The target is a prophage protein from Enterobacteriaceae, or possibly one domain of it. The site is a helical surface, nonpolar in the middle and flanked by lysines and arginines. The binder is an 89-residue helical miniprotein that meets it mainly with its first and third helices.

Target sequence: MNDSTVVKEYRRAKLRAAASAIELAITAMEDLINDYDREHTKFSGCHPRQGHASTLRQMQQIHKALKRGRT

Starting binder: MSEVFDIILAAYREIFRDLSELSTMKPSNESEAELLKQLDKVAKRSRRTMAELERLAGNPESEEFRKTLADLFNQIEEEADIIEKLDKQ

Predicted structure:
Amino acid sequence: MNDSTVVKEYRRAKLRAAASAIELAITAMEDLINDYDREHTKFSGCHPRQGHASTLRQMQQIHKALKRGRT
Amino acid sequence: MSEVFDIILAAYREIFRDLSELSTMKPSNESEAELLKQLDKVAKRSRRTMAELERLAGNPESEEFRKTLADLFNQIEEEADIIEKLDKQ
């Protein structure tokens, strides 16, 4: 058995598990932003949606980074 | 609102656990040994940042929570970069 191949497969499995975890967080943040958009048209100016959108973009970047390894 | 942040915290907990496990693997060569050492350093930092984030979870609208989340985010990205280098070995 090739120990190098086993190690690479293990790392890929852990990267896939991490990517799946961040997918759950991304979905939760998307739902939060959608709920906010549905419920709020009264307030103008700075509002929390912009901060959440920035966080979502960061999560999407991490998701992409975690998946850069071949599946 | 707080349910969303609970989900986010749970996700980062799982990411932390999985990436920390990678830092404990045996290196195949000196290049991998150095990268795993760097990964371990960042993972230990992220453990402290994660603990602070959980302490602040009662006030997810606070500036301290947002700053700490951004710190953890940068640390996860740093870890991902190290792992990409490991994949190139």

Every structure and every effect on binding described here comes from computation, with no experiment behind it. Each round changes binder residues in the reference, meaning the best design so far, and is compared with it.

## Round 1: Glu14 and Glu77

Glu14→Tyr/Glu77→Arg is predicted to weaken binding. In the reference, Glu14 on helix 1 lies against target Ala21, while Glu77 on helix 3 has no steady partner. The variant cannot be placed reliably, so its contacts are unknown. Losing negative charge may be unhelpful near such a basic site.

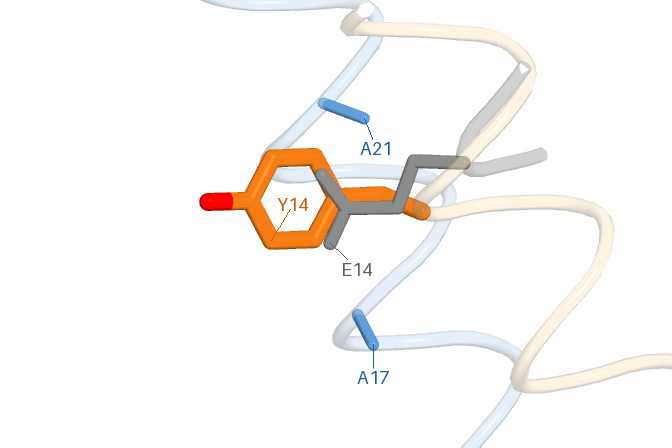
Glu14→Tyr, overlaid on the earlier pose, near target Ala17 and Ala21, with the old side chain gray, the new one orange and target residues blue. In every panel, a dashed line is a polar contact in that particular model; the text counts only contacts that most of the models share.

## Round 2: Val4 and Ala11

Val4→Phe/Ala11→Val is predicted to bind much worse. Val4 rests on target Ala28 and Leu32, and Ala11 on target Ala21. Both replacements are larger and could crowd closely fitting helices, although no dependable pose emerges to confirm this.

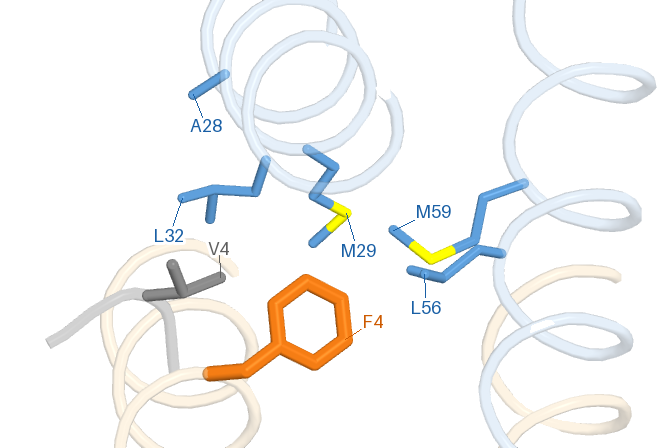
Val4→Phe with target Ala28, Met29, Leu32, Leu56 and Met59.

## Round 3: Phe5 and Glu32

With Phe5→Ile/Glu32→Thr, binding is far less likely, by the model. Phe5 contacts target His52, whereas Glu32 on helix 2 has no consistent target contact. Both new residues are β-branched, which can be awkward in helices, but the pose is uncertain and the cause unresolved.

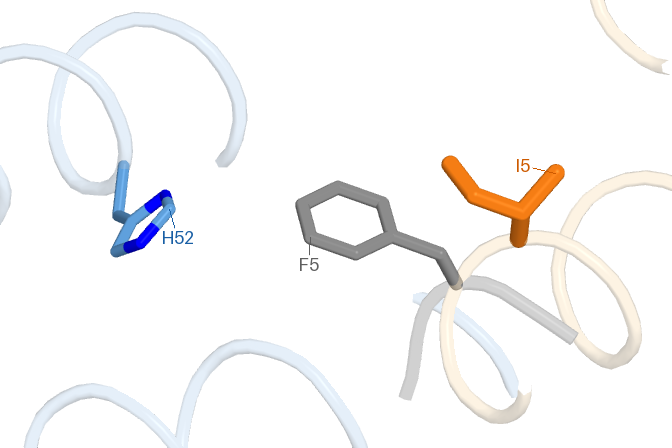
Phe5→Ile, overlaid on the earlier pose, beside target His52.

## Round 4: Phe5 and Asp18

Phe5→Leu/Asp18→Lys is predicted to weaken binding sharply. Besides removing the ring beside target His52, it puts a positive charge where Asp18, on helix 1, forms a salt bridge with target Lys14. Repulsion is a plausible cause, though the variant has no trustworthy pose.

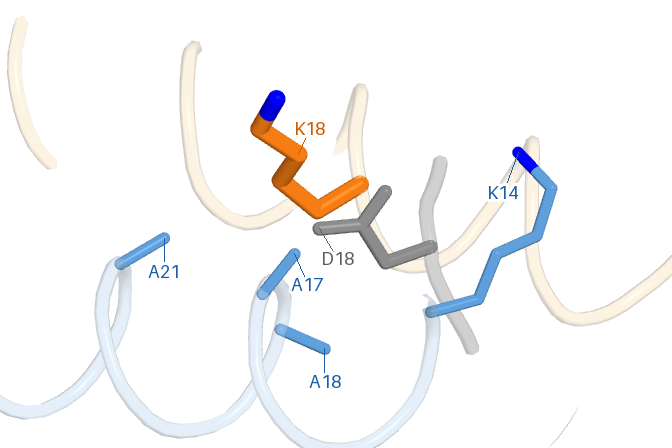
Asp18→Lys among target Lys14, Ala17, Ala18 and Ala21.

## Round 5: Phe5 and Asp81

Phe5→Leu/Asp81→Asn is predicted to bind worse. Asp81 on helix 3 pairs with target Arg68, and neutral asparagine cannot keep that salt bridge. The placement is again uncertain. With Leu5 common to both rounds, the milder loss suggests that Asn81 costs less than Lys18.

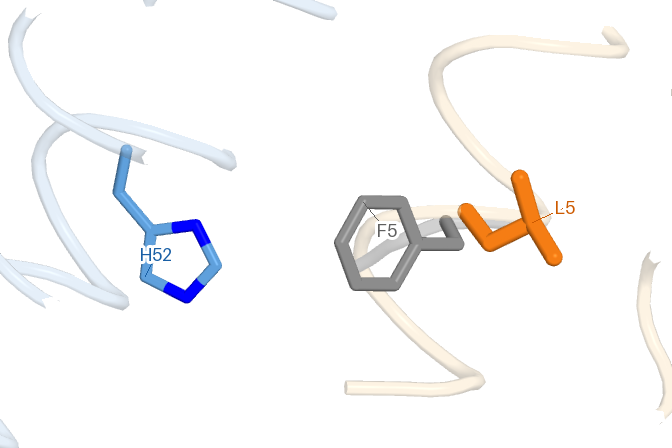
Phe5→Leu, overlaid on the earlier pose, next to target His52.

## Round 6: Ile7 and Leu86

A large drop in binding is predicted for Ile7→Asn/Leu86→Tyr. Ile7 covers target Ala28, and Leu86, late in helix 3, leans on target Arg11. A polar amide may suit the nonpolar patch poorly, or tyrosine may be too bulky; without a reliable pose, neither can be singled out.

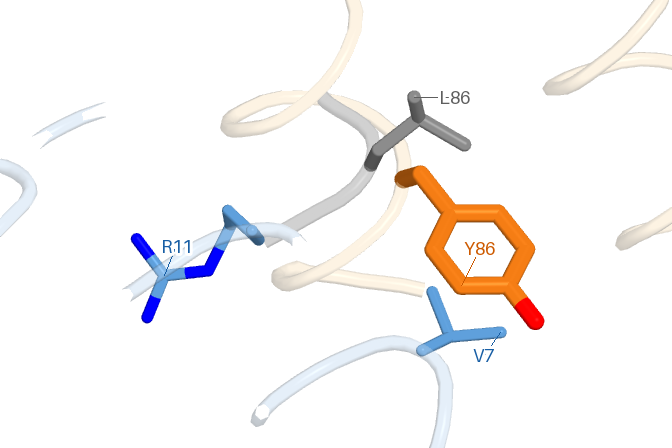
Leu86→Tyr near target Val7 and Arg11.

## Round 7: Ala11 and Asp18

Ala11→Ile/Asp18→Arg makes binding much less likely, by the model. It adds bulk against target Ala21 and turns the partner of target Lys14 positive. No clear pose results, but both features echo earlier losses, suggesting crowding, repulsion or both.

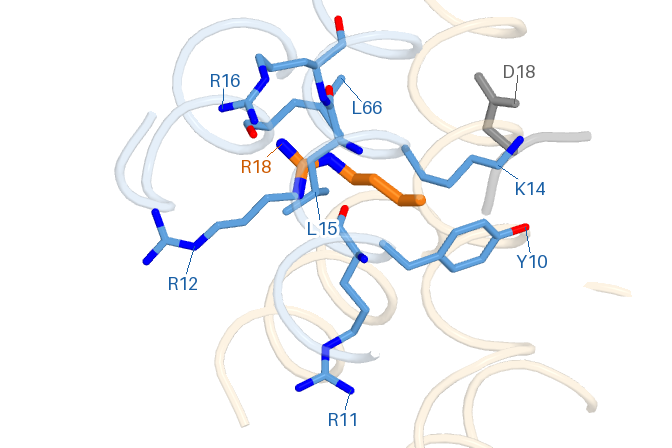
Asp18→Arg, overlaid on the earlier pose, with target Tyr10, Arg11, Arg12, Lys14, Leu15, Arg16 and Leu66.

## Round 8: Ala11 and Met25

Ala11→Gly/Met25→Lys is predicted to bind far worse. Glycine removes the methyl group facing target Ala21 and tends to loosen helices. Met25, in the loop after helix 1, touches target Val7 and Tyr10, and lysine there could be repelled by nearby target Arg11. Both ideas lack a firm pose to support them.

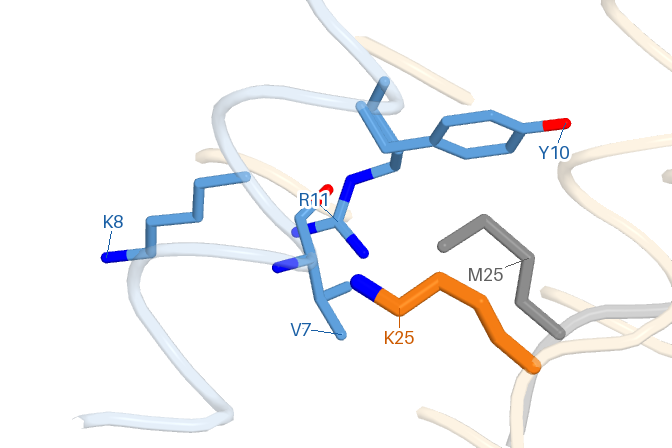
Met25→Lys, overlaid on the earlier pose, with target Val7, Lys8, Tyr10 and Arg11.

## Round 9: Asp18 and Ala80

Asp18→Asn/Ala80→Leu is predicted to strengthen binding. Asn18 gives up the salt bridge but stays against target Lys14. On helix 3, Ala80 reaches only target Ala65, while Leu80 extends to target Leu66 too. Binder Tyr12 also gains target Ile62, though Leu86 loses its packing on target Arg11.

Fuller nonpolar packing probably helps, but the two changes are not tested separately. Both carry forward into the new reference.

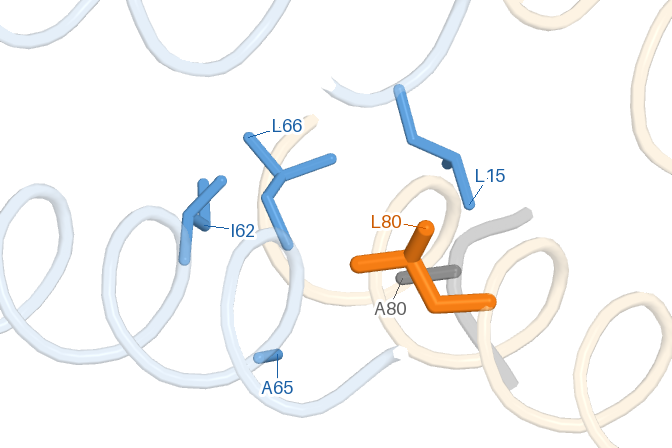
Ala80→Leu among target Leu15, Ile62, Ala65 and Leu66.

## Round 10: Phe5 and Tyr12

Phe5→Gln/Tyr12→Arg is predicted to weaken binding greatly. Phe5 now sits against target Met29 and His52, but glutamine only grazes the histidine. Tyr12, on helix 1, spans target Ile22, Met59 and Ile62, whereas arginine finds no stable contact. A charged group likely suits that greasy center poorly.

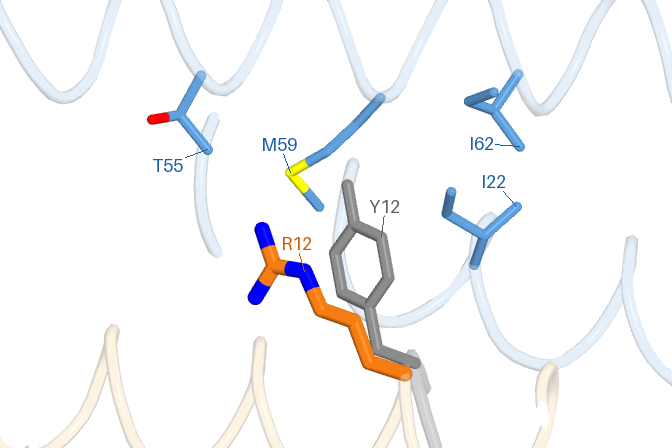
Tyr12→Arg with target Ile22, Thr55, Met59 and Ile62.

## Round 11: Glu21 and Met25

Glu21→Asn/Met25→Glu leaves predicted binding about the same. At the end of helix 1, position 21 loses its hydrogen bond to target Tyr10 and its salt bridge to target Lys14. Position 25 trades packing on target Val7 and Tyr10 for a salt bridge with target Arg11. Gain and loss may cancel, and the reference stands.

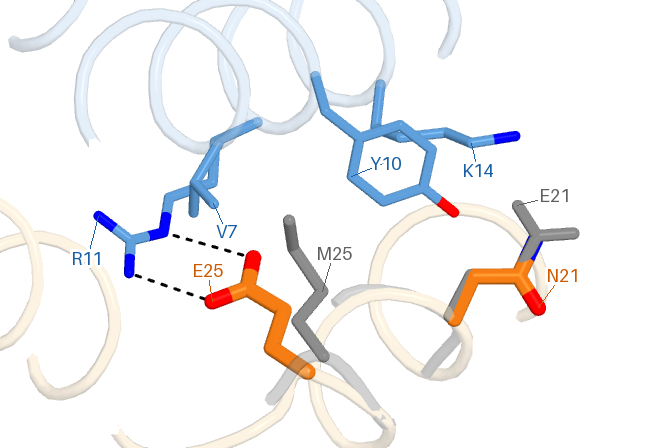
Met25→Glu and Glu21→Asn with target Val7, Tyr10, Arg11 and Lys14.

## Round 12: Glu14 and Arg66

Glu14→Arg/Arg66→Thr is predicted to bind about as well as the reference. Arg14 lies on target Ala21 just as glutamate does, suggesting that this contact uses the side chain's carbon stem and not its charge. On helix 3, Thr66 loses the contact with target Gly51 at no evident net cost. Neither change is kept.

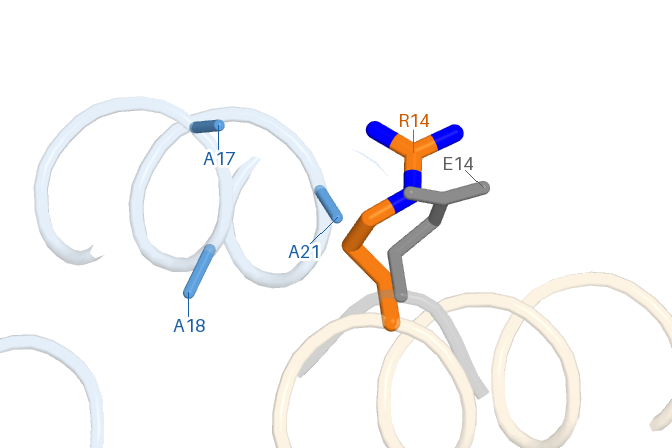
Glu14→Arg beside target Ala17, Ala18 and Ala21.

## Round 13: Met1 and Phe5

The model finds Met1→Ser/Phe5→Leu about equally likely to bind. Position 1 only brushes target Leu32 either way, while Leu5 loses the contacts with target Met29 and His52. The ring therefore seems dispensable in this reference, which stays in place. That casts more suspicion on the changes paired with position 5 earlier.

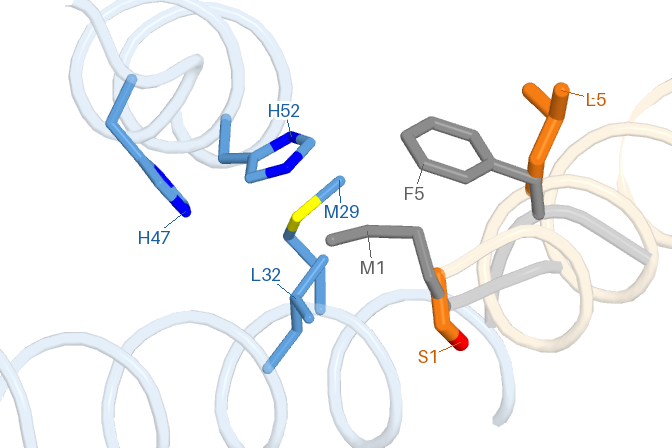
Phe5→Leu and Met1→Ser with target Met29, Leu32, His47 and His52.

## Round 14: Met25 and Phe73

Met25→Gln/Phe73→Asn is predicted to strengthen binding substantially. Gln25 leaves target Val7, keeps Tyr10 and hydrogen-bonds to Arg11. On helix 3, Phe73 lies across target Gln58, Gln61 and Ile62; the smaller Asn73 retains Ile62 and hydrogen-bonds to both the backbone and side chain of Gln58. Binder Ile15 also reaches target Leu66, and binder Glu61 meets target His52.

Amides can satisfy polar groups that hydrophobic side chains merely cover, which may explain the joint gain. This pair becomes part of the reference.

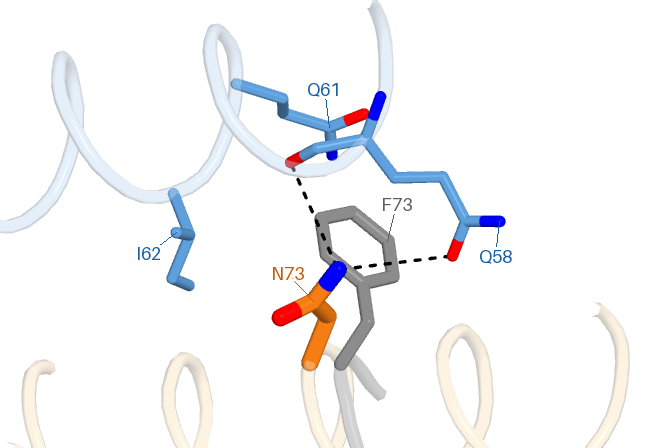
Phe73→Asn with target Gln58, Gln61 and Ile62.

## Round 15: Ile7 and Leu86

Ile7→Val/Leu86→Glu is predicted to bind worse. Valine keeps isoleucine's contacts with target Leu24 and Ala25, and Glu86, like leucine, scarcely reaches target Arg11. Elsewhere, Gln25 loses its hydrogen bond to that arginine and Glu61 slips off target Pro48. The contacts at the changed positions do not explain the decline.

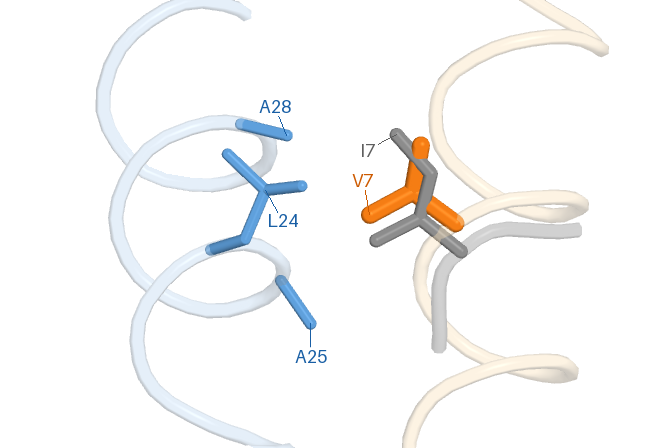
Ile7→Val against target Leu24, Ala25 and Ala28.

## Round 16: Ile15 and Asn18

Ile15→Leu/Asn18→Gln has little effect on predicted binding. Ile15, on helix 1, touches target Ala18, Ile22 and Leu66, of which leucine keeps only Ala18. Gln18 moves from target Lys14 to Ala17 and Ala18. Packing shifts earlier in the helix, perhaps compensating, and the reference is retained.

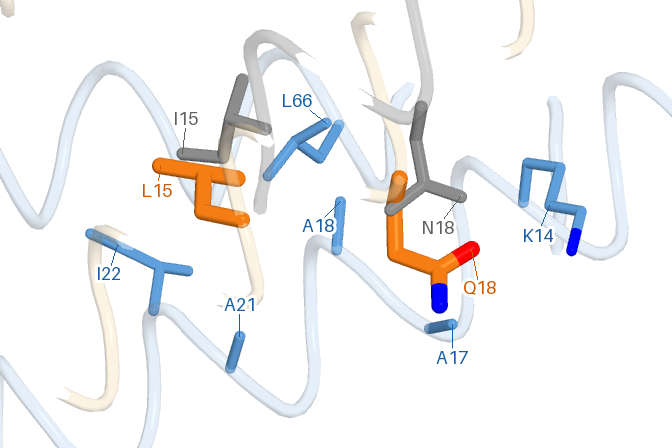
Ile15→Leu and Asn18→Gln with target Lys14, Ala17, Ala18, Ala21, Ile22 and Leu66.

## Round 17: Ile15 and Gln25

Predicted binding also holds steady with Ile15→Val/Gln25→Asn, which is not adopted. Val15 keeps target Ala18 and Ile22 but loses Leu66. Asn25 settles on target Val7 and Tyr10 without bonding to Arg11, while Glu61 gains a hydrogen bond to target His52. The bond to Arg11 thus appears replaceable.

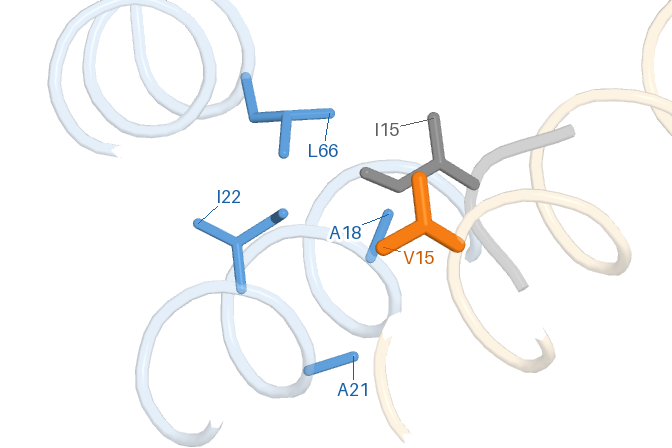
Ile15→Val with target Ala18, Ala21, Ile22 and Leu66.

## Round 18: Leu69 and Glu77

Leu69→Met/Glu77→Gln is predicted to bind neither better nor worse. On helix 3, Leu69 rests on target Gln58 and Glu77 on target Ile62. Met69 only skims target Thr55, and Gln77 lightly touches target Gln61, Ile62 and Ala65. These contacts seem peripheral, and the reference is unchanged.

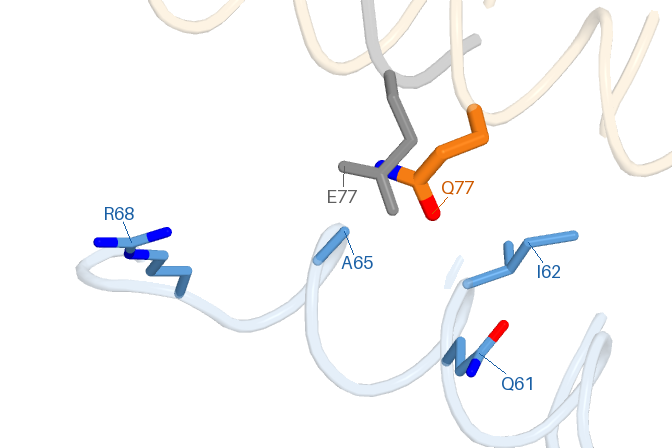
Glu77→Gln near target Gln61, Ile62, Ala65 and Arg68.

## The resulting design

The best design comes from round 14 and carries Asp18→Asn/Met25→Gln/Phe73→Asn/Ala80→Leu. It is predicted to bind far better than the start, with a confidently modelled interface.

Final binder: MSEVFDIILAAYREIFRNLSELSTQKPSNESEAELLKQLDKVAKRSRRTMAELERLAGNPESEEFRKTLADLNNQIEEELDIIEKLDKQ

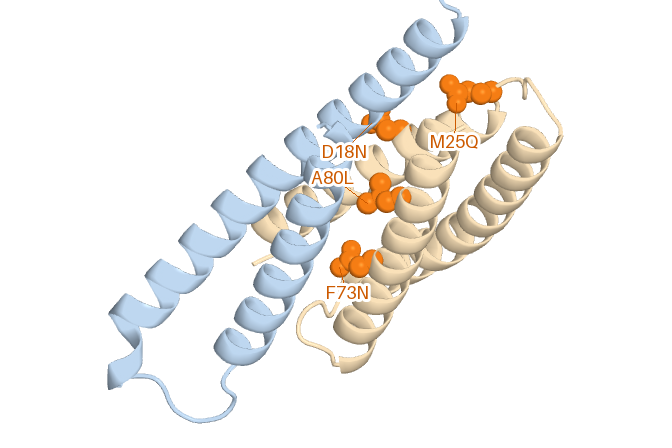
The final complex, with the target pale blue, the binder pale orange and side chains that differ from the start as orange spheres.

## What this target wants

The predictions favor a nonpolar center. Binder Val4, Ile7, Ile8, Ala11, Tyr12 and Ile15 cover the target helix from Ala18 to Leu32, while Ile76 and Leu80 meet target Ile62, Ala65 and Leu66. Alanine looks safest at position 11, and position 15 accepts several aliphatic side chains.

Around that center, they favor polar partners: asparagine at binder position 73 for target Gln58, and neutral amides at 18 and 25 near target Lys14 and Arg11. The design also retains salt bridges from Glu21 to target Lys14, Asp81 and Glu84 to target Arg68, and Asp87 to target Arg11.

They disfavor positive charge at binder positions 12, 18 and 25, extra bulk at 4 or 11, and a polar residue at 7. Because every change is tested in a pair, these preferences for single positions remain inferences.